The binder covered a patch of a bacterial DUF2190 family protein made up of a loop, a short helix and the neighbouring strands, where hydrophobic side chains lie beside exposed backbone.

Target sequence: MAALTEDRRLEKYDGDELPYKVAANTTIYANSLVCLNTSGYAVPAADTENYKFLGVATEYVDNSAGANGDKSVRVWRKGVFEFGASALGITNLGDNVHVLDDQTVGTAAQATNDIACGKIAGFRSATSVLVDIDMR

Starting design, an 88-residue minibinder: SAYSSQELAYEAQLYFIEQMRKGRDYESFSEEILSLKSDEEIVNFFRNNLSLFREVSDKEVVKFYKELREYLRKMGASEFERYLEFYR

This is the structural model for those sequences.
């Protein structure tokens, strides 16, 4: 690859929401945490080895009868969202949190895999926190 | 304890928001918290200002205070206020 000798064409996207193709036989619920599986398809977030965190689903998508990529889901890549969490305390404000499932986050000690998804931005109840997500 | 660490953190956050709504800035508020020295001062402060702590043992109140103190010392004024804006 060589250095440019002329301007290149480029379209800018804001990047706050992106579409991802959904895995075969998969349902994704609106407002859930979403991961990319090892084959490169969107799945419900889970504490699964080699999953990569994508963001939060903007919509319900039913690909339960479909093949890989038959449907797509738009995903918020950035925002502050409420998710389940437990056994956290005030010193965890600003700490990284990890995927536990598609509605639940936890500390590295509570998780099995290293799927970071955001930072704790506040407490919303005895069982939930605000998660500041920025995957951009 | 009748309350989890997360319940205590949530109640403390509500108290912080209430103080800011009354016009206290973060530095004034954090200085009041950081000025508490003895276990007796700490227990009296939390039980008088956050009624949930009347059902929390002295030992657990002091433990919570030490955690809050650590947090307040680490956080800049603007960072803490920015997190509280999401409560609204």

Every structure and binding outcome described here was computed rather than measured.

At the start, the binder's first helix lay across target Phe123, with its Gln6 hydrogen-bonded to the backbone of the target's Ala85–Leu88 loop and Ala126. The binder's fifth helix met target Ile90, Thr91 and Leu93, while its C-terminal end covered target Val80, Ala121, Arg124 and Leu130. All mutations below were in the binder.

## Variant 1

Gln13Leu with Glu67Gln was predicted to be advantageous and became the current lead. Gln13 had hydrogen-bonded to the backbone of target Phe123 and rested against that residue and Gly122. Leucine gave up the bond and packed between Ile90 and Phe123, a plausible fit for a hydrophobic side chain. Gln67 only grazed target Ile90 and Thr91, and binder Arg82 lost its salt bridge to target Asp132.

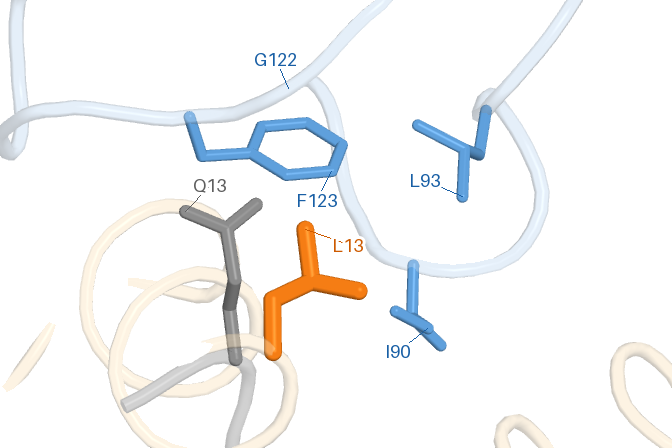
Gln13Leu near target Ile90, Leu93 and Phe123, with the old side chain gray, the new one orange and target residues blue. These views use one predicted model apiece and draw its polar contacts as dashes; a bond that most other predictions lack is treated as absent in the text.

## Variant 2

Ser5Asp and Tyr83Phe were expected to reduce affinity sharply. Ser5 had hydrogen-bonded to the backbone of target Leu88, and Tyr83 had packed against target Leu93 and Ala121. The variant could not be placed reliably, leaving no new contacts to interpret.

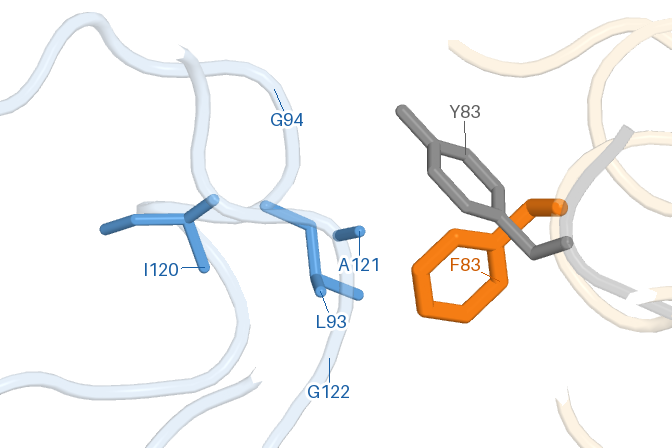
Tyr83Phe beside target Leu93, Gly94 and Ala121.

## Variant 3

With Ser30Ala, Tyr83Phe and Phe86Tyr, predicted binding was greatly reduced. Ser30 had no steady target contact, while Phe86 had covered target Val80, Ala121 and Leu130. Each change merely added or removed a hydroxyl, yet no dependable pose emerged, and the old contacts do not explain why.

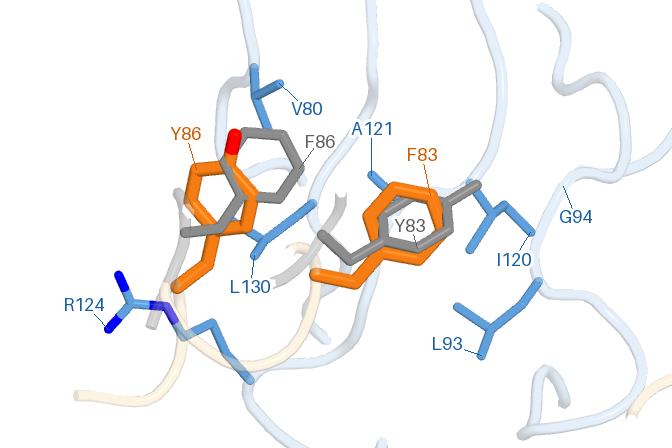
Phe86Tyr and Tyr83Phe near target Val80, Leu93, Ala121 and Leu130.

## Variant 4

Tyr10Leu plus Tyr83Phe was predicted to be strongly deleterious. Tyr10 had lain against target Phe123 and Arg124. Both replacements were hydrophobic, but in this background the binder's position became uncertain, for no evident reason.

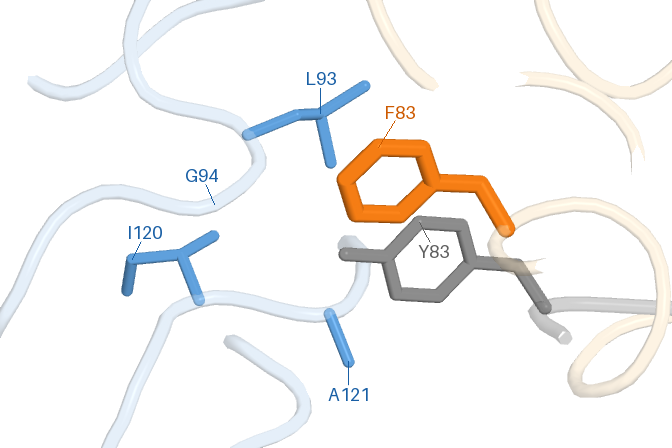
Tyr83Phe with target Leu93, Ile120 and Ala121.

## Variant 5

Gln67Arg and Leu68Glu were predicted to be very damaging, and gave no trustworthy complex. Both original residues had brushed target Ile90. Charges beside that hydrophobic side chain may have been costly, or losing Leu68 may have weakened the binder's own packing.

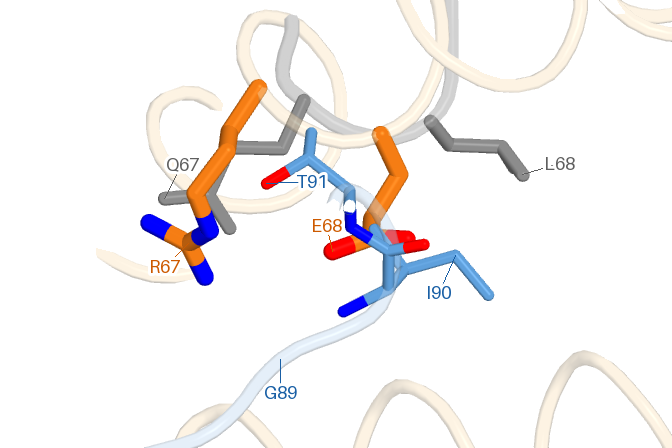
Gln67Arg and Leu68Glu near target Ile90 and Thr91, with the variant laid onto the earlier design's pose.

## Variant 6

Val43Ile, Tyr71Trp and Phe86Tyr were together expected to enhance affinity, and all passed into the current lead. Trp71 kept tyrosine's contacts with target Ile90 and Leu93 and also reached Thr91, suggesting that the larger ring covered the short helix more fully. Tyr86 retained both the packing of Phe86 and its backbone hydrogen bond to target Arg124. Position 43 still made no steady target contact. The benefit could not be assigned to any one mutation.

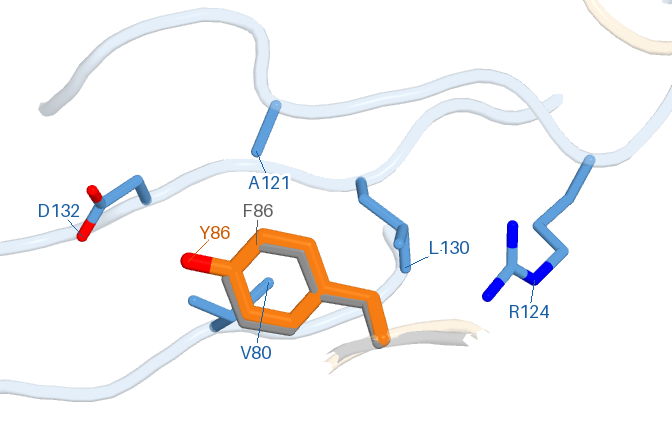
Phe86Tyr among target Val80, Ala121, Arg124 and Leu130.

## Variant 7

Glu7Asp, Trp71Tyr and Tyr86Phe greatly reduced predicted binding. Besides restoring the earlier aromatics, they shortened a side chain that had rested on target Ala126. No clear pose remained, though the reversions need not have been responsible, since an earlier lead had carried both residues.

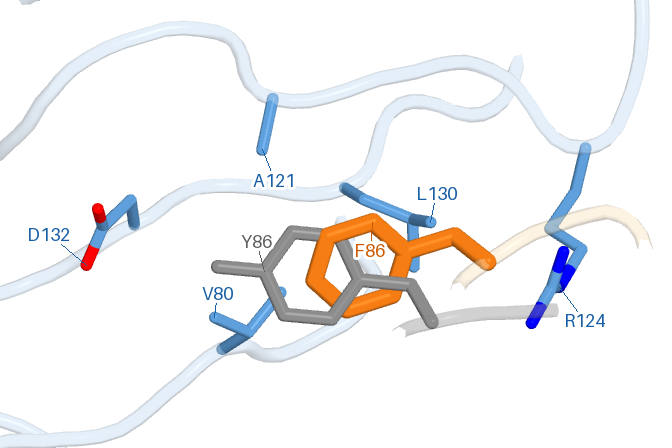
Tyr86Phe near target Val80, Ala121 and Leu130.

## Variant 8

Phe64Ile with Tyr83Phe was predicted to be highly deleterious. Phe64 had packed on target Ile90, which a shorter, branched side chain might struggle to reach. With the docking unresolved, that remained a guess.

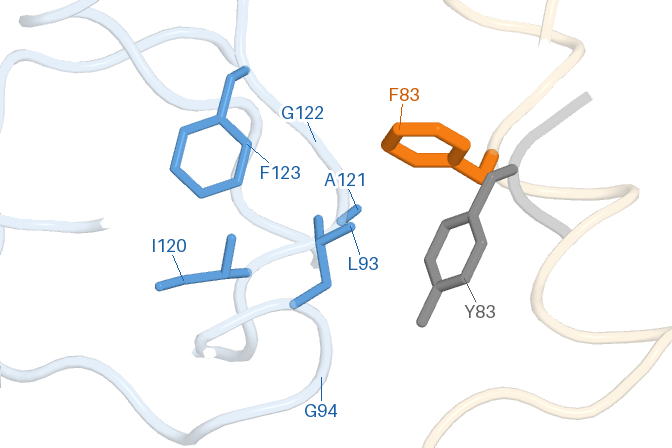
Tyr83Phe alongside target Leu93, Ala121 and Phe123.

## Variant 9

Tyr10Phe, Lys74Leu and Tyr86Asp were expected to reduce affinity substantially, and the complex became ill-defined. Tyr10 had lain on target Phe123 and Arg124, while Lys74 had just reached Thr91. Asp86 was a likely culprit, replacing a ring on a hydrophobic patch with a short acid near target Asp132.

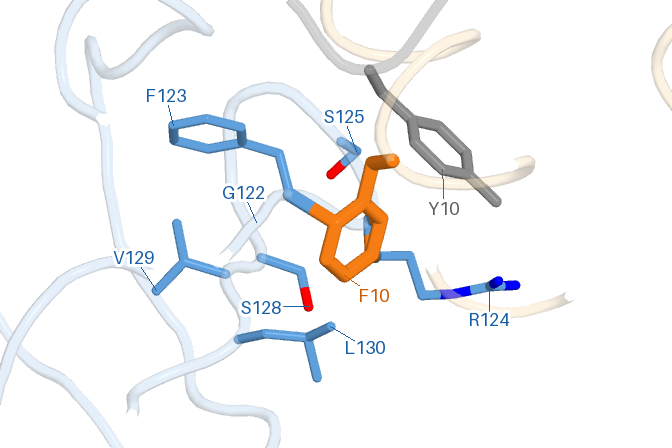
Tyr10Phe near target Phe123, Arg124 and Ser125.

## Variant 10

For Leu13Pro with Leu68Gln, predicted binding was much reduced and no reliable placement was found. In the current lead, these leucines packed on target Leu93 and skimmed Ile90, respectively. Proline cannot donate a backbone hydrogen bond and probably disturbed the binder's first helix.

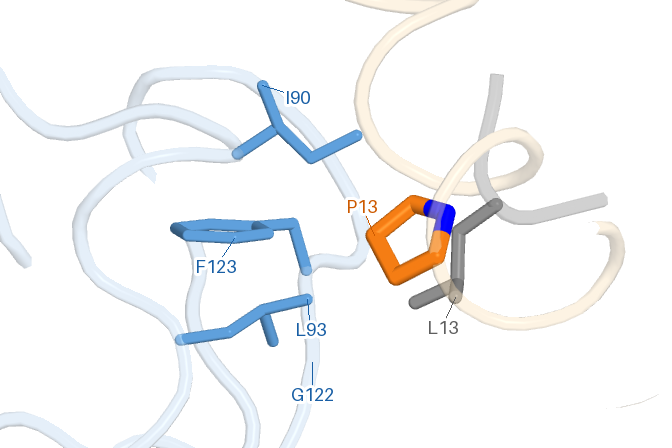
Leu13Pro near target Ile90, Leu93 and Phe123.

## Variant 11

Gln6Asn and Trp71Tyr were predicted to be severely damaging, leaving the pose in doubt. Gln6 had hydrogen-bonded to the target backbone along Ala85–Leu88 and at Ser125 and Ala126. Asparagine offers the same amide on a shorter stalk and may not have bridged these loops. The ring over target Ile90 also shrank.

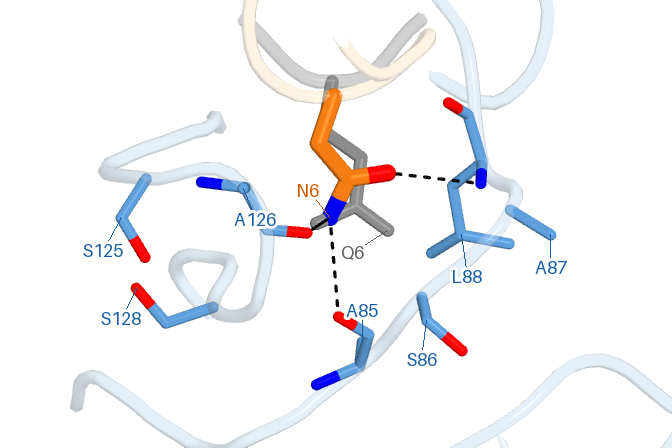
Gln6Asn near target Ala85–Leu88, Ser125 and Ala126.

## Variant 12

Phe64Leu, Tyr86Phe and Tyr87Leu were expected to reduce affinity markedly. The leucines replaced rings that had packed on target Ile90 and Arg124, respectively. Lost aromatic surface may have mattered, but no convincing complex was available to show it.

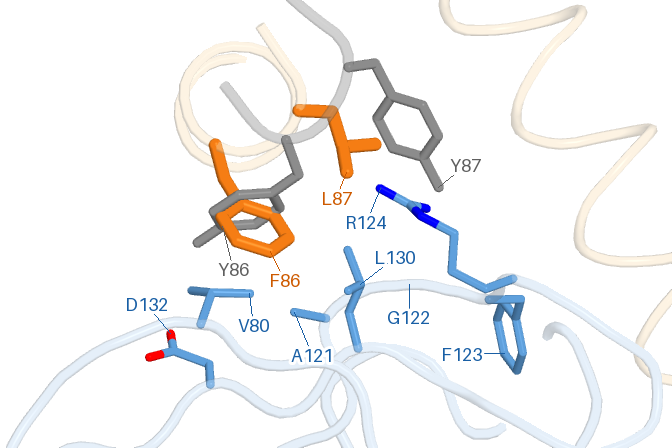
Tyr86Phe and Tyr87Leu near target Val80, Ala121 and Arg124, with the variant laid onto the earlier design's pose.

## Variant 13

Ala9Val plus Tyr10Phe was predicted to be very deleterious, and the binder found no settled position. Ala9 had fitted against target Gly89, Ile90 and Phe123, where a branched side chain could have caused crowding. The effect of removing the neighbouring hydroxyl could not be separated from this.

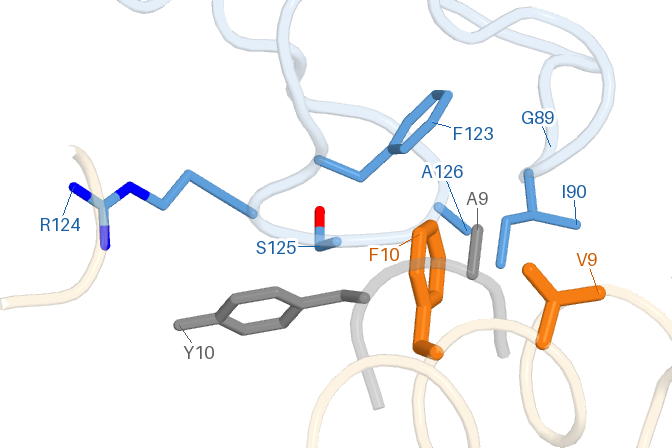
Ala9Val and Tyr10Phe beside target Gly89, Ile90, Phe123 and Arg124.

## Variant 14

Leu13Met and Tyr86Lys greatly reduced predicted binding. Met13 kept the contact with target Leu93 and added Ile90. Lys86 still lay on target Val80 and Ala121 and formed a salt bridge with Asp132, but lost the Leu130 packing and the backbone bond to Arg124. Binder Ser4 also left target Ala126, and Gln6 lost its bond to target Ser86. The new ion pair apparently did not offset these losses.

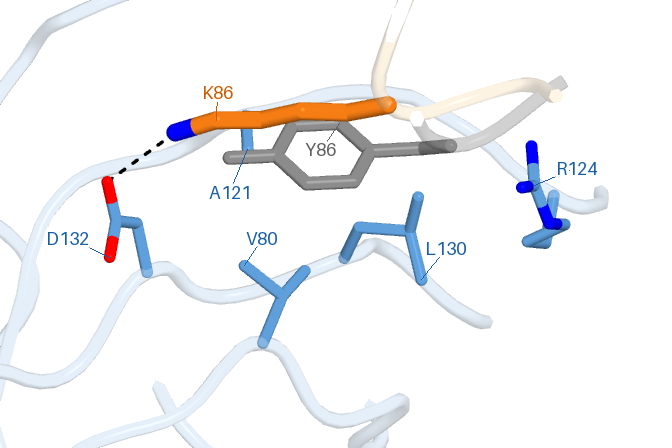
Tyr86Lys among target Val80, Ala121, Leu130 and Asp132.

## Variant 15

Glu70Phe with Tyr87Val was predicted to be highly damaging and yielded no credible pose. Glu70 had made only glancing contact with target Thr91. Valine may have been too short to replace the Tyr87 ring against target Arg124.

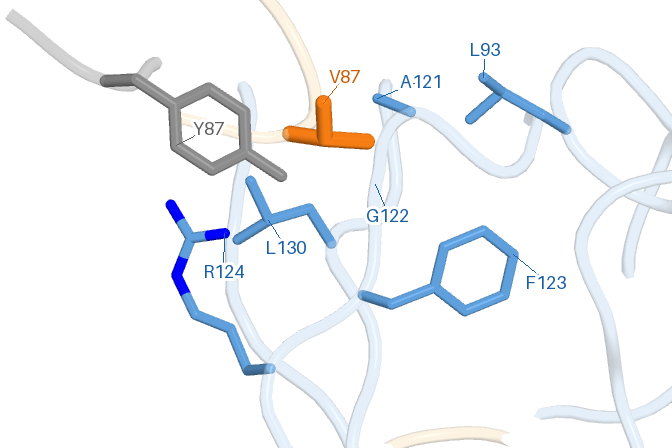
Tyr87Val near target Phe123 and Arg124, with the variant laid onto the earlier design's pose.

## Variant 16

Glu7Leu, Phe64His and Tyr86His were expected to reduce affinity steeply, and the docking was uncertain. Glu7 had touched target Ala126. The histidines brought smaller, more polar rings to positions facing target Ile90 and the Val80–Ala121 patch, which probably suited those greasy surfaces poorly.

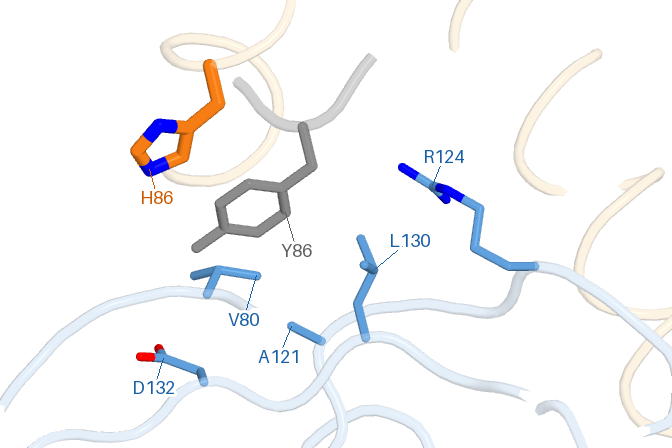
Tyr86His near target Val80, Ala121 and Leu130, with the variant laid onto the earlier design's pose.

## Variant 17

With Ser4Val, Ser5His and Tyr87Gly, predicted binding was heavily reduced. The original residues had met target Ala126, Leu88 and Arg124, respectively. Added bulk at one end of the binder and a missing ring at the other could each explain why no firm pose was found.

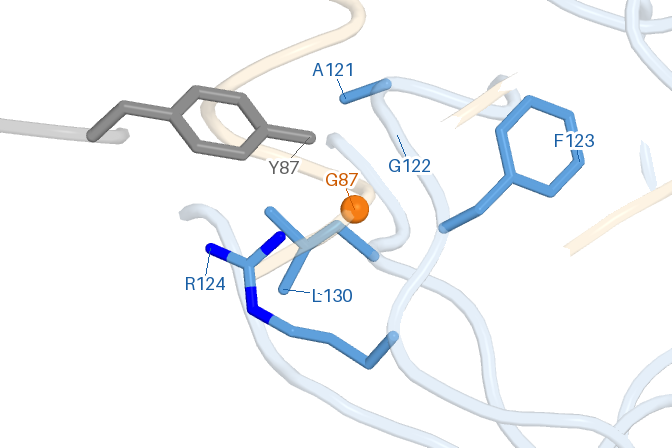
Tyr87Gly near target Phe123 and Arg124, with the variant laid onto the earlier design's pose.

## Variant 18

Tyr10Leu and Tyr83Phe were predicted to be beneficial, and this variant became the current lead. Leu10 preserved the packing on target Phe123 and Arg124. Phe83 stayed on target Leu93 and Ala121 and added Gly94, perhaps settling more closely without the hydroxyl. Binder Gln6 gained a bond to the backbone of target Ser128. The same pair had fared badly in variant 4, so its value apparently depended on the Ile43, Trp71 and Tyr86 background, although the contacts do not show how.

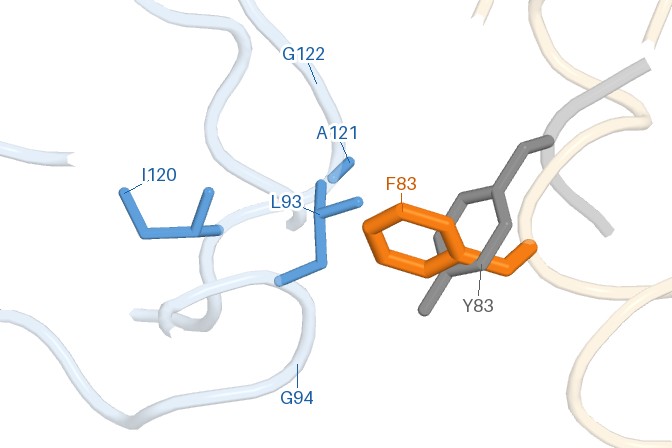
Tyr83Phe beside target Leu93, Gly94 and Ala121.

## Variant 19

Ser5Asp, Glu31Arg and Ser78Arg were expected to reduce affinity, and the current lead was kept. Asp5 lost the serine's hydrogen bond to target Leu88 and only skimmed Leu88 and Gly89, a plausible cause since neither arginine made steady target contact. Binder Leu13 gained packing on target Phe123, but Gln6 lost its bond to target Ser128.

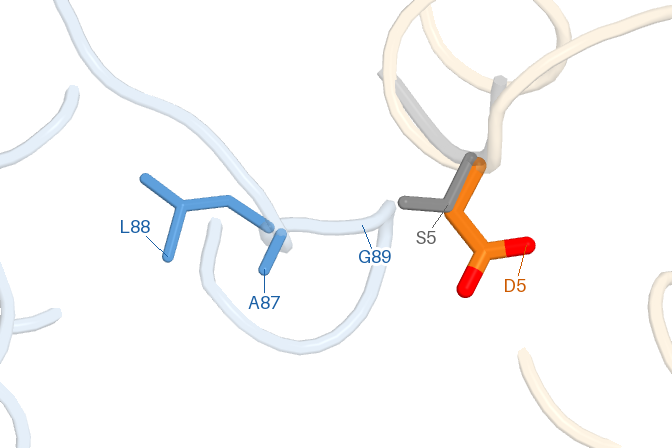
Ser5Asp beside target Ala87, Leu88 and Gly89.

## What the target wants

The best design was variant 18, predicted to bind far better than the start and with a confidently modelled interface. It carried Tyr10Leu, Gln13Leu, Val43Ile, Glu67Gln, Tyr71Trp, Tyr83Phe and Phe86Tyr.

Final sequence: SAYSSQELALEALLYFIEQMRKGRDYESFSEEILSLKSDEEIINFFRNNLSLFREVSDKEVVKFYKQLREWLRKMGASEFERFLEYYR

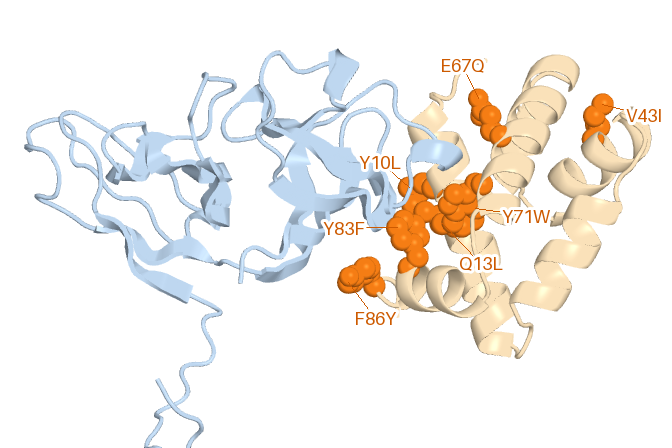
The whole final complex, with the target pale blue, the binder pale orange and side chains that differ from the start as orange spheres.

Because mutations always came in groups, each positional preference is an inference. The predictions favored a polar anchor in the binder's first helix: Ser5 bonding to the backbone of target Leu88, and Gln6 spanning the Ala85–Leu88 loop and the backbone around Ala126. Beside it they favored a small Ala9 and hydrophobic Leu10 and Leu13 over target Phe123, Ile90 and Leu93.

They also favored aromatic cover, with binder Phe64 and Trp71 on target Ile90, Phe83 on Leu93 and Ala121, and Tyr86 on Val80 and Ala121. Binder Tyr87, which finally hydrogen-bonded to the backbone of target Phe123, was never replaced with benefit. Leu10 and Phe83 were favored only together, and only once Ile43, Trp71 and Tyr86 were present.

The predictions argued against aspartate at binder position 5, a shorter amide at 6, extra bulk at 9, proline at 13, polar residues at 68, and smaller side chains at 64 and 87. They likewise disfavored a charge at 86, even one that formed a salt bridge with the target.